# Shaping a helical minibinder against molybdenum cofactor guanylyltransferase

The target is a bacterial molybdenum cofactor guanylyltransferase, an enzyme that attaches a guanine nucleotide to the molybdenum cofactor. The site centers on its helix from S158 to A169, flanked by M87, N90 and H97 on one side and by P135 to L138 and E180 to D182 elsewhere along its rim.

Target sequence: MSSLELRSVSNLNMSQSAPTSVGLFLLGGGQSRRFGTDKASFEFEGTPLAVRIARRLSPLFGEATLVVREQTDTLAGLGLPLLADLMPGNGPLGGLHAALQAGHREHLTLCVACDMPWVDAQLLLEQVERLRALPERLACVPFLDGRWHPLHGVYRGSALGVVEALLAAGQLKLQRTCEELDAIDILETSAAPLERWHRSVRNANTLDDLSAK

Starting binder: MSEALRAFLSLPPKQRVAVILQILREYREAHRRSHSRGSSSRSRDERRTRAYAAFFRALFREIIAARAAQ

Here is the predicted structure of the unmutated complex.
Amino acid sequence: MSSLELRSVSNLNMSQSAPTSVGLFLLGGGQSRRFGTDKASFEFEGTPLAVRIARRLSPLFGEATLVVREQTDTLAGLGLPLLADLMPGNGPLGGLHAALQAGHREHLTLCVACDMPWVDAQLLLEQVERLRALPERLACVPFLDGRWHPLHGVYRGSALGVVEALLAAGQLKLQRTCEELDAIDILETSAAPLERWHRSVRNANTLDDLSAK
Amino acid sequence: MSEALRAFLSLPPKQRVAVILQILREYREAHRRSHSRGSSSRSRDERRTRAYAAFFRALFREIIAARAAQ
Repeated sequence: MSSLELRSVSNLNMSQSAPTSVGLFLLGGGQSRRFGTDKASFEFEGTPLAVRIARRLSPLFGEATLVVREQTDTLAGLGLPLLADLMPGNGPLGGLHAALQAGHREHLTLCVACDMPWVDAQLLLEQVERLRALPERLACVPFLDGRWHPLHGVYRGSALGVVEALLAAGQLKLQRTCEELDAIDILETSAAPLERWHRSVRNANTLDDLSAK
Repeated sequence: MSEALRAFLSLPPKQRVAVILQILREYREAHRRSHSRGSSSRSRDERRTRAYAAFFRALFREIIAARAAQ
């Protein structure tokens, strides 16, 4: 007679031997003042953007933590763990820093903008797997249409050192961050069609974008 | 505050930026070398990586402290 618990643990290890060891962070409140409210709480198809994205990504990456400029009652009501960006005047680099500092040092840190309602979990998984295969590299990000998409990005814990150096140097643009990280451009190896990448990084930037039916 | 950090903070702003960027790139390359196959310098590069990270963390905290005093 064998223990079902021992066999269940063994079977779980084999069947789940590659759950992504990733801390998932949604970055809200970037340059979203144009909405007049926090983009994370703006509803898309009846659901707050942050909740929609968390639900899309949680089957592969687990619970999402929402990085916020301020912890408000509206944001607390979304039902996601909140993490304060202690340096909101530093734009999105401050949010990336907060995620990396809060992330487990031995996990990868997945940073996803909360305004990408069509974000594709399988494409993010490609980035995770690519970065895991290259332990000497610090980041994996799509370079699409002449620019990096850093908030569709996967980062190693040691990327924190580069980010802190850039903050200290006053170099706040995330395009510069990707350059100084020497980020892997996932599009160099992805077999996915380019249009799928375009959809995954597409932002819901304005009410016109969301109301075009 | 360490003597090295204090000396660094006395530099003109443009010179500080240049020094940070140089050390940042050394940090990145030390990380890369510490993961290279067959590296005979792995232990040295790991120590260097930790030292650079500690310096950046100390500098970052100084900037936060300076902002809080405003």

The 70-residue binder meets this site with its second and third helices. Each round changes the baseline, the best design so far. All structures and outcomes here are computational predictions, untested by experiment.

## Along the target's central helix

Round 1 makes L24Y and Y27T. The binder's L24 rests on target V162, A165, L166 and E180, while its Y27 lies over G161 and V162 and hydrogen-bonds to the S158 backbone. The variant is expected to be a much weaker binder, with no reliable pose. Tyrosine may crowd position 24, and threonine is probably too short to replace the ring at 27.

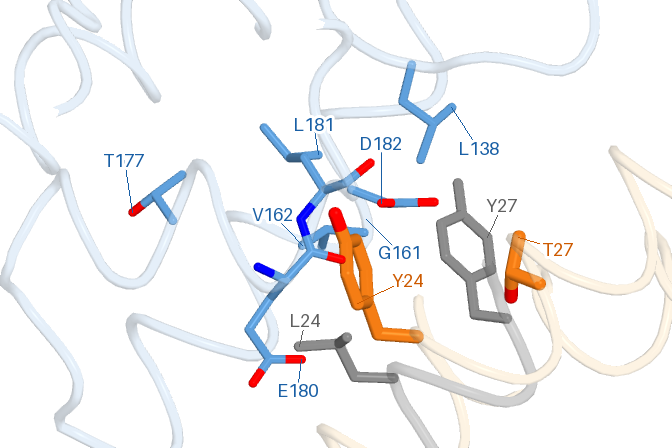
L24Y and Y27T overlaid on the baseline pose near target V162 and E180, with old side chains gray, new ones orange and target residues blue. Here and below, any dashes link polar atoms that lie close in one sampled model; the text follows the consensus of the predictions, so the two can differ.

Round 2 tries F56H and I63M on the third helix, where F56 covers target G161 and A165 and I63 touches A168. The pair is predicted to be severely damaging, and the binder's placement becomes uncertain. Glycine and alanine leave a flat, nonpolar surface that may suit histidine poorly, though methionine could also be responsible.

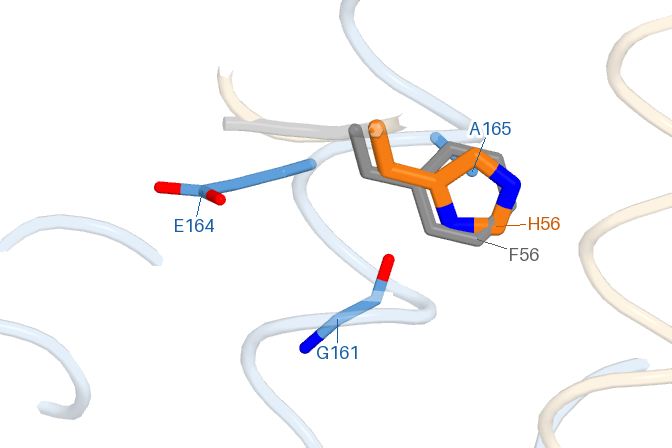
F56H beside target G161, E164 and A165.

Round 3 combines L21N with F60H. The binder's L21 only grazes target L166 and R176, whereas F60 nestles among M87, H97, E164 and L167. This design ranks far lower and has no dependable pose. Both changes add polarity, plausibly at greater cost in the well-packed position 60.

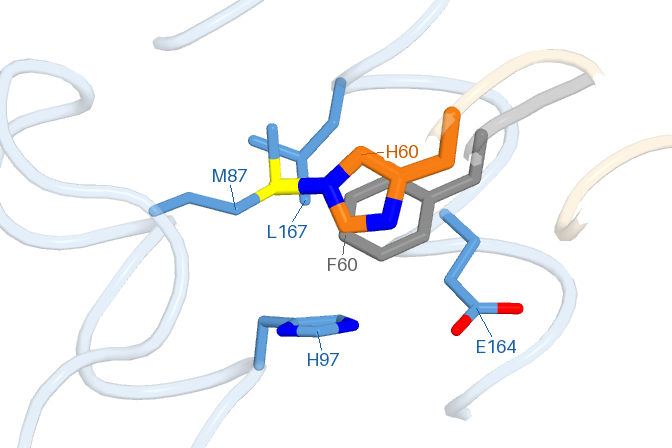
F60H among target M87, H97, E164 and L167.

## The rim and the end of the central helix

Round 4 introduces L21Y and H31F. The binder's L21 has little contact, while H31 lies against target E136 and L138 and hydrogen-bonds to S158 and the P135 backbone. The pair is expected to enhance affinity, and both changes enter the baseline. Y21 reaches L166, A169 and E180. F31 gives up the hydrogen bonds but packs against E136, L138, R156 and S158, and binder R28 gains a salt bridge to E180. Broader packing probably helps, although neither ring can be credited separately.

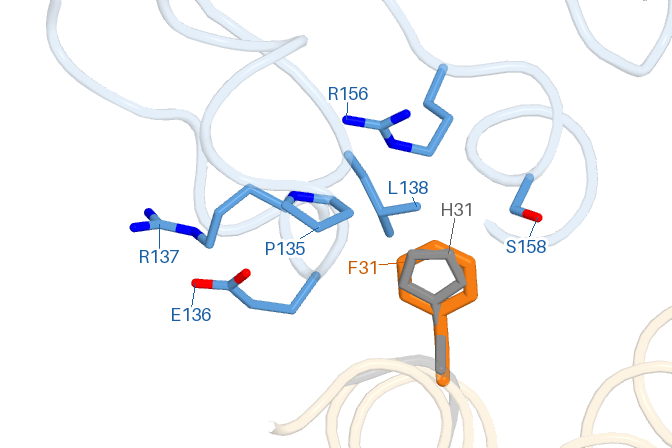
H31F near target E136, L138, R156 and S158.

Round 5 makes I63S and R67E. The binder's I63 touches target A168, and R67 hydrogen-bonds to N90. The changes are predicted to be highly damaging. S63 keeps no consistent contact, and E67 merely brushes M87. Losing a nonpolar contact and a long hydrogen-bond donor together likely loosens this end of the helix.

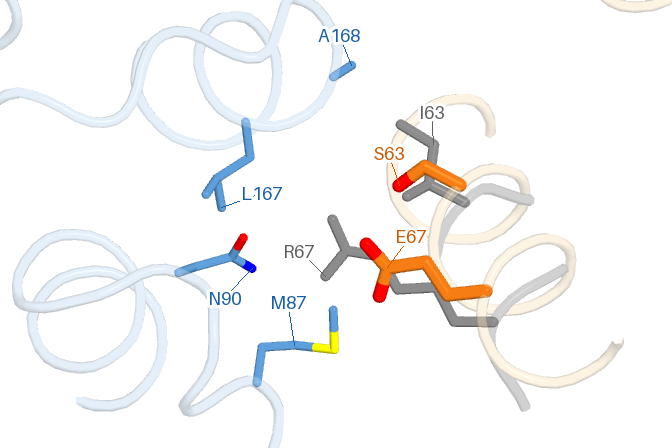
I63S and R67E near target M87, N90 and A168.

Round 6 pairs I20V with R28Y. The binder's I20 spans target A165, A168 and A169, while R28 holds E180 through a salt bridge and a backbone hydrogen bond. A much weaker binder is expected, and no trustworthy pose emerges. Valine may fall short of the alanines, and tyrosine cannot supply the positive charge.

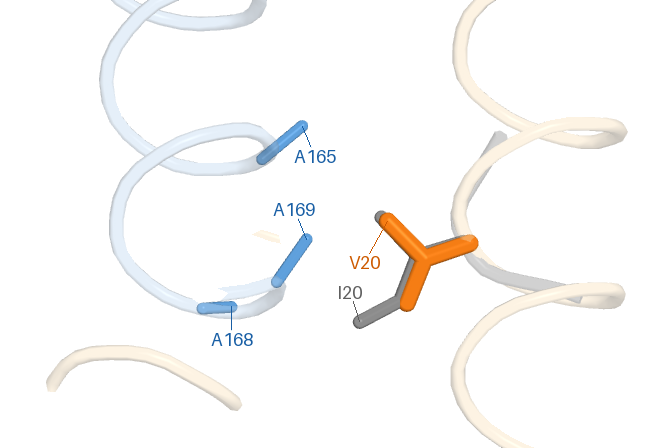
I20V overlaid on the baseline pose beside target A165, A168 and A169.

Round 7 tests L59I and R67L, replacing a leucine that contacts target A168 and the arginine bonded to N90. The variant ranks far lower, without a settled pose. Leucine's side chain cannot hydrogen-bond, making position 67 the likelier cause, though isoleucine also alters the shape at 59.

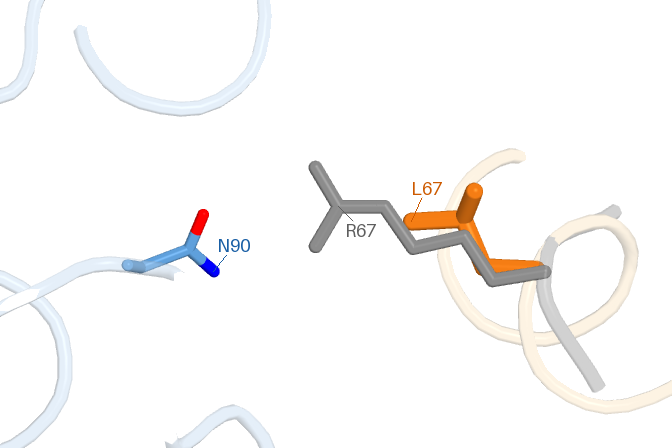
R67L overlaid on the baseline pose beside target N90.

Round 8 makes Y21D and F31L. The binder's Y21 lies on target L166, A169 and E180, and F31 on E136, L138, R156 and S158. These changes are expected to reduce affinity sharply, and the pose is unresolved. Both rings disappear, and aspartate brings a negative charge toward E180, which may repel it.

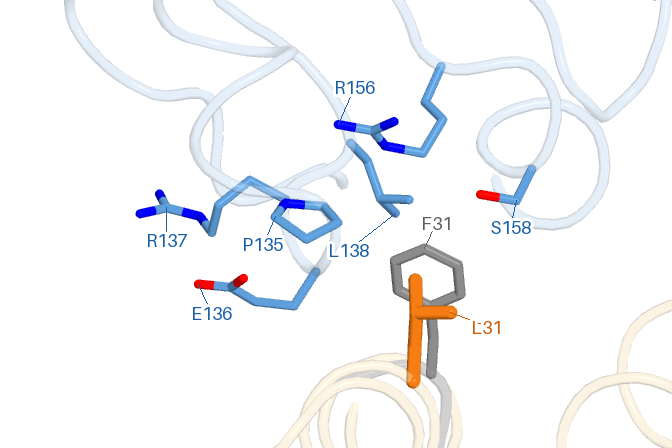
F31L near target E136, L138, R156 and S158.

## The alanine patch and its surroundings

Round 9 tries I20M and H35F. The binder's I20 covers target A165, A168 and A169, and H35 touches P135 and E136. The result ranks lower. F35 keeps the same partners, but M20 retains only A165. Binder Y21 shifts toward R176, and R67 loses its bond to N90. Flexible methionine may seat less securely on the alanines than isoleucine does.

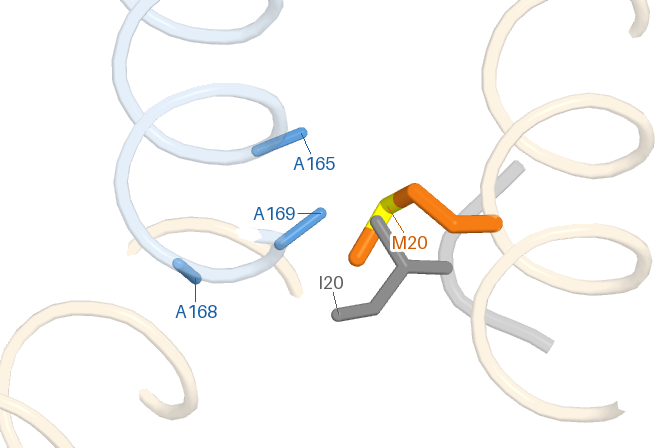
I20M beside target A165, A168 and A169.

Round 10 combines L59F and R67L, again altering the residues that meet target A168 and N90. The combination is predicted to be severely damaging and yields no credible pose. R67L has now fared badly with different partners, which strengthens the suspicion against it, although phenylalanine might also be too bulky at 59.

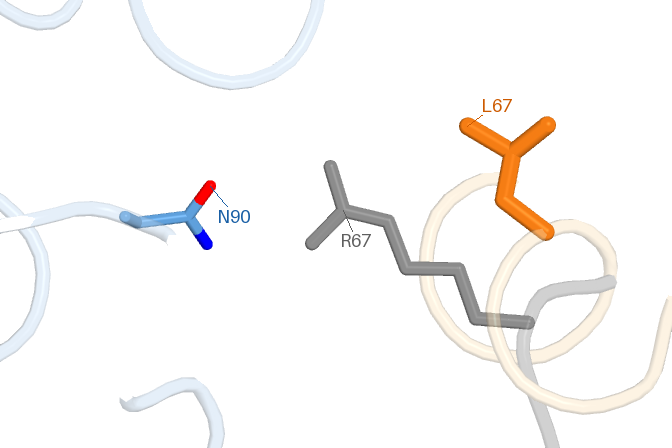
R67L superimposed on the baseline pose next to target N90.

Round 11 puts I20M together with R28H, changing the residue over the target's alanines and the arginine paired with E180. This variant is expected to be a far weaker binder, and its position cannot be modelled with confidence. Histidine is shorter and mostly uncharged, so a lost salt bridge may explain why the drop exceeds that of round 9.

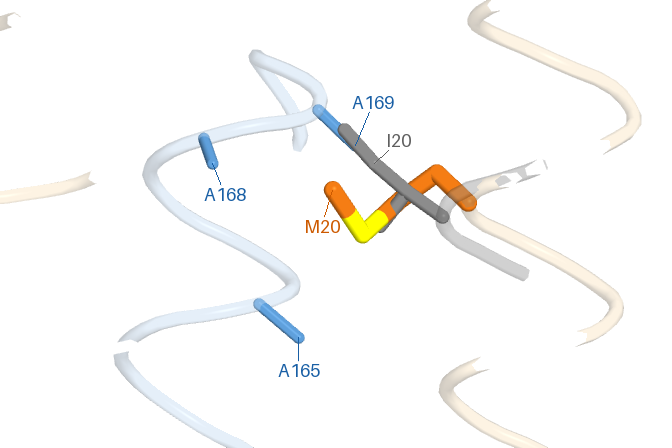
I20M superimposed on the baseline pose near target A165, A168 and A169.

Round 12 makes L59I and I63A, at binder positions that both touch target A168. The pair is predicted to be advantageous and is carried into the baseline. Both new residues still meet A168, while binder Y21 loses A169, so the contacts do not explain the gain. Alanine favors helices and may allow a closer approach. That L59I works here also points toward R67L as the problem in round 7.

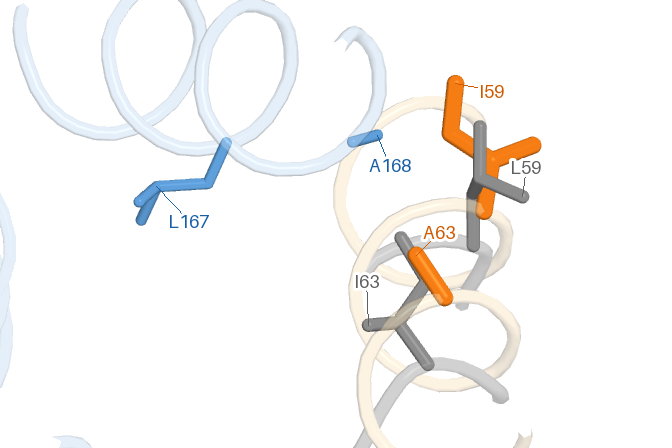
I63A and L59I beside target L167 and A168.

## The hydrophobic center and its edges

Round 13 tests L24I and R61V. The binder's L24 now contacts target V162, A165 and E180, while R61 has no lasting target partner. The changes are predicted to be tolerated, with no clear gain, so the baseline stays. I24 keeps V162 and A165 and trades E180 for L166, and V61 remains off the interface. A similarly sized aliphatic residue seems to serve equally well at 24.

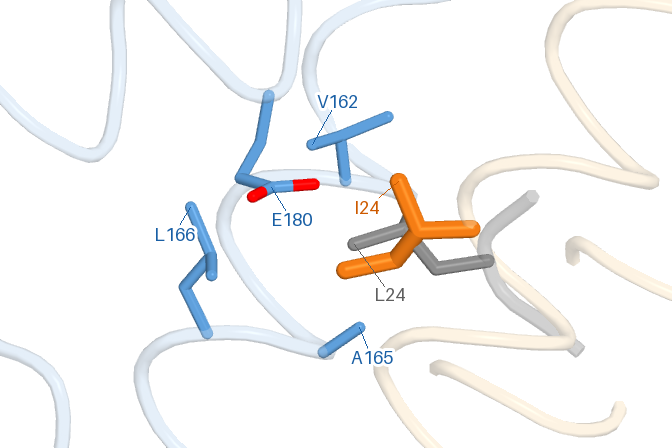
L24I among target V162, A165, L166 and E180.

Round 14 introduces I20F and F60M. The binder's I20 sits on the alanine patch, and F60 against target M87, H97, E164 and L167. The design ranks far lower. F20 still touches the alanines, but neighboring Y21 loses L166 and E180, and L24 loses E180. M60 gains A168 and gives up H97. The bulky ring may displace the second helix, while methionine may fill the hollow at 60 less well.

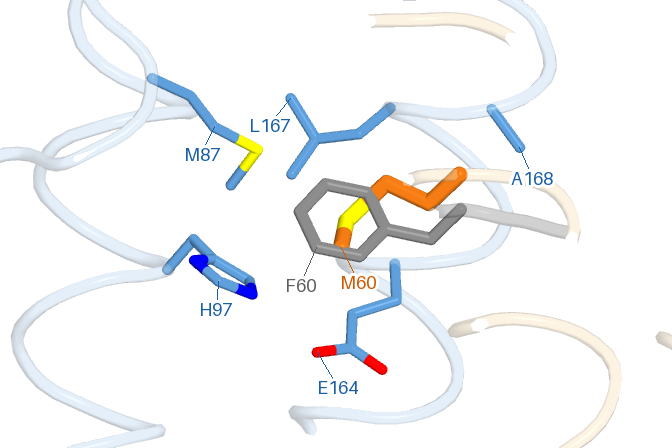
F60M among target M87, H97, E164, L167 and A168.

Round 15 pairs L24I with F31K. The binder's L24 meets target V162, A165 and E180, and F31 meets E136, L138, R156 and S158. Affinity is expected to stay about the same, and neither change is kept. I24 adds L166, while K31 retains only E136 and L138. Lysine's long chain and its charge near acidic E136 may compensate for the ring, although no salt bridge appears.

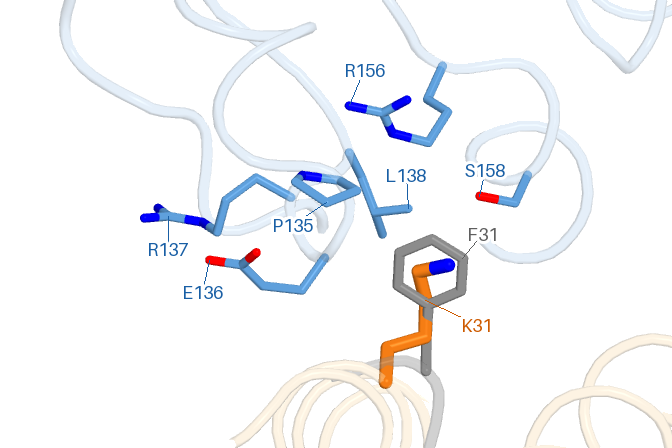
F31K near target E136, L138, R156 and S158.

## The flanking loops and nearby contacts

Round 16 makes Y21R and F31L, replacing the rings that lie on target L166 and E180 and on the E136 and L138 patch. The pair is expected to reduce affinity greatly. R21 forms a salt bridge with E180 but also approaches the positive R176. L31 loses R156 and S158, and binder R32 loses its bridge to D182. Repulsion and thinner packing probably outweigh the new ion pair.

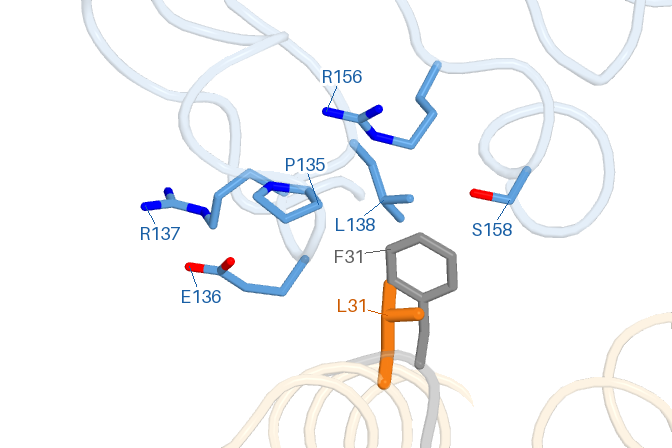
F31L beside target E136, L138, R156 and S158.

Round 17 tries F31L with I64L. The binder's F31 spans target E136, L138, R156 and S158, and I64 touches M87. A weaker binder is expected. L64 preserves the M87 contact, whereas L31 reaches only L138. Position 31 is therefore the likelier cause: leucine offers neither phenylalanine's breadth nor lysine's reach and charge.

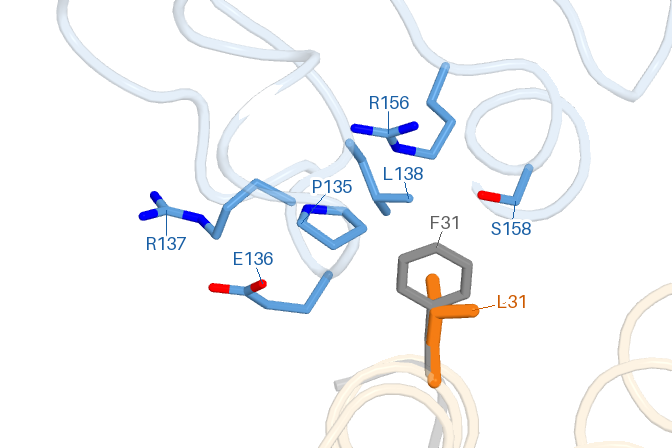
F31L with target P135 to L138, R156 and S158.

Round 18 combines V17Q and I64M. The binder's V17 scarcely reaches target A169, and I64 rests on M87. The variant ranks about level with the baseline and is not adopted. Q17 hydrogen-bonds to the A169 backbone, M64 adds L167, and binder Y21 regains A169. These gains at the edge may be offset by the cost of ordering more flexible side chains.

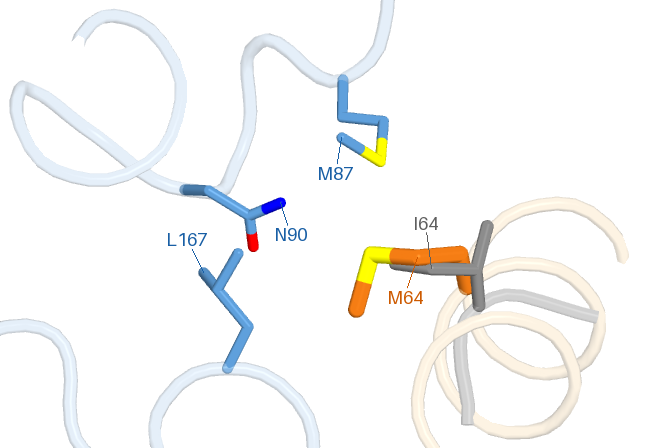
I64M near target M87, N90 and L167.

## What this target wants from a binder

The best design is the one from round 12, carrying L21Y, H31F, L59I and I63A. It ranks far higher than the start, and its interface is predicted with confidence.

Final binder: MSEALRAFLSLPPKQRVAVIYQILREYREAFRRSHSRGSSSRSRDERRTRAYAAFFRAIFREAIAARAAQ

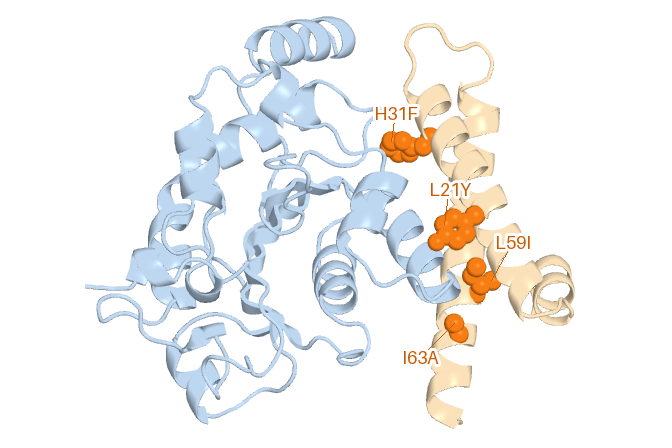
The final complex, with the target pale blue, the binder pale orange and side chains that differ from the start as orange spheres.

The predictions favor close nonpolar packing along the target's central helix. On the binder, that means isoleucine at 20 over the alanines, leucine or isoleucine at 24 against V162 and A165, and I59 with a small A63 at A168. Aromatic residues surround this center: Y21 on L166 and E180, Y27 at S158 and V162, F56 over G161 and A165, and F60 between M87, H97 and L167. At 31, phenylalanine is favored near E136 and L138, with lysine an apparent alternative.

At the rim, the predictions favor keeping binder R28 for target E180 and R67 for N90. Binder R32 and R57 also pair with D182 and E164, but neither was varied. Positions 17, 61 and 64 appear more forgiving.

The predictions argue against charge at 21, leucine at 31, histidine in place of F56 or F60, resizing I20, and removing R28 or R67. Because every round makes changes in pairs, these preferences remain inferences, best supported where a pattern recurs with different partners.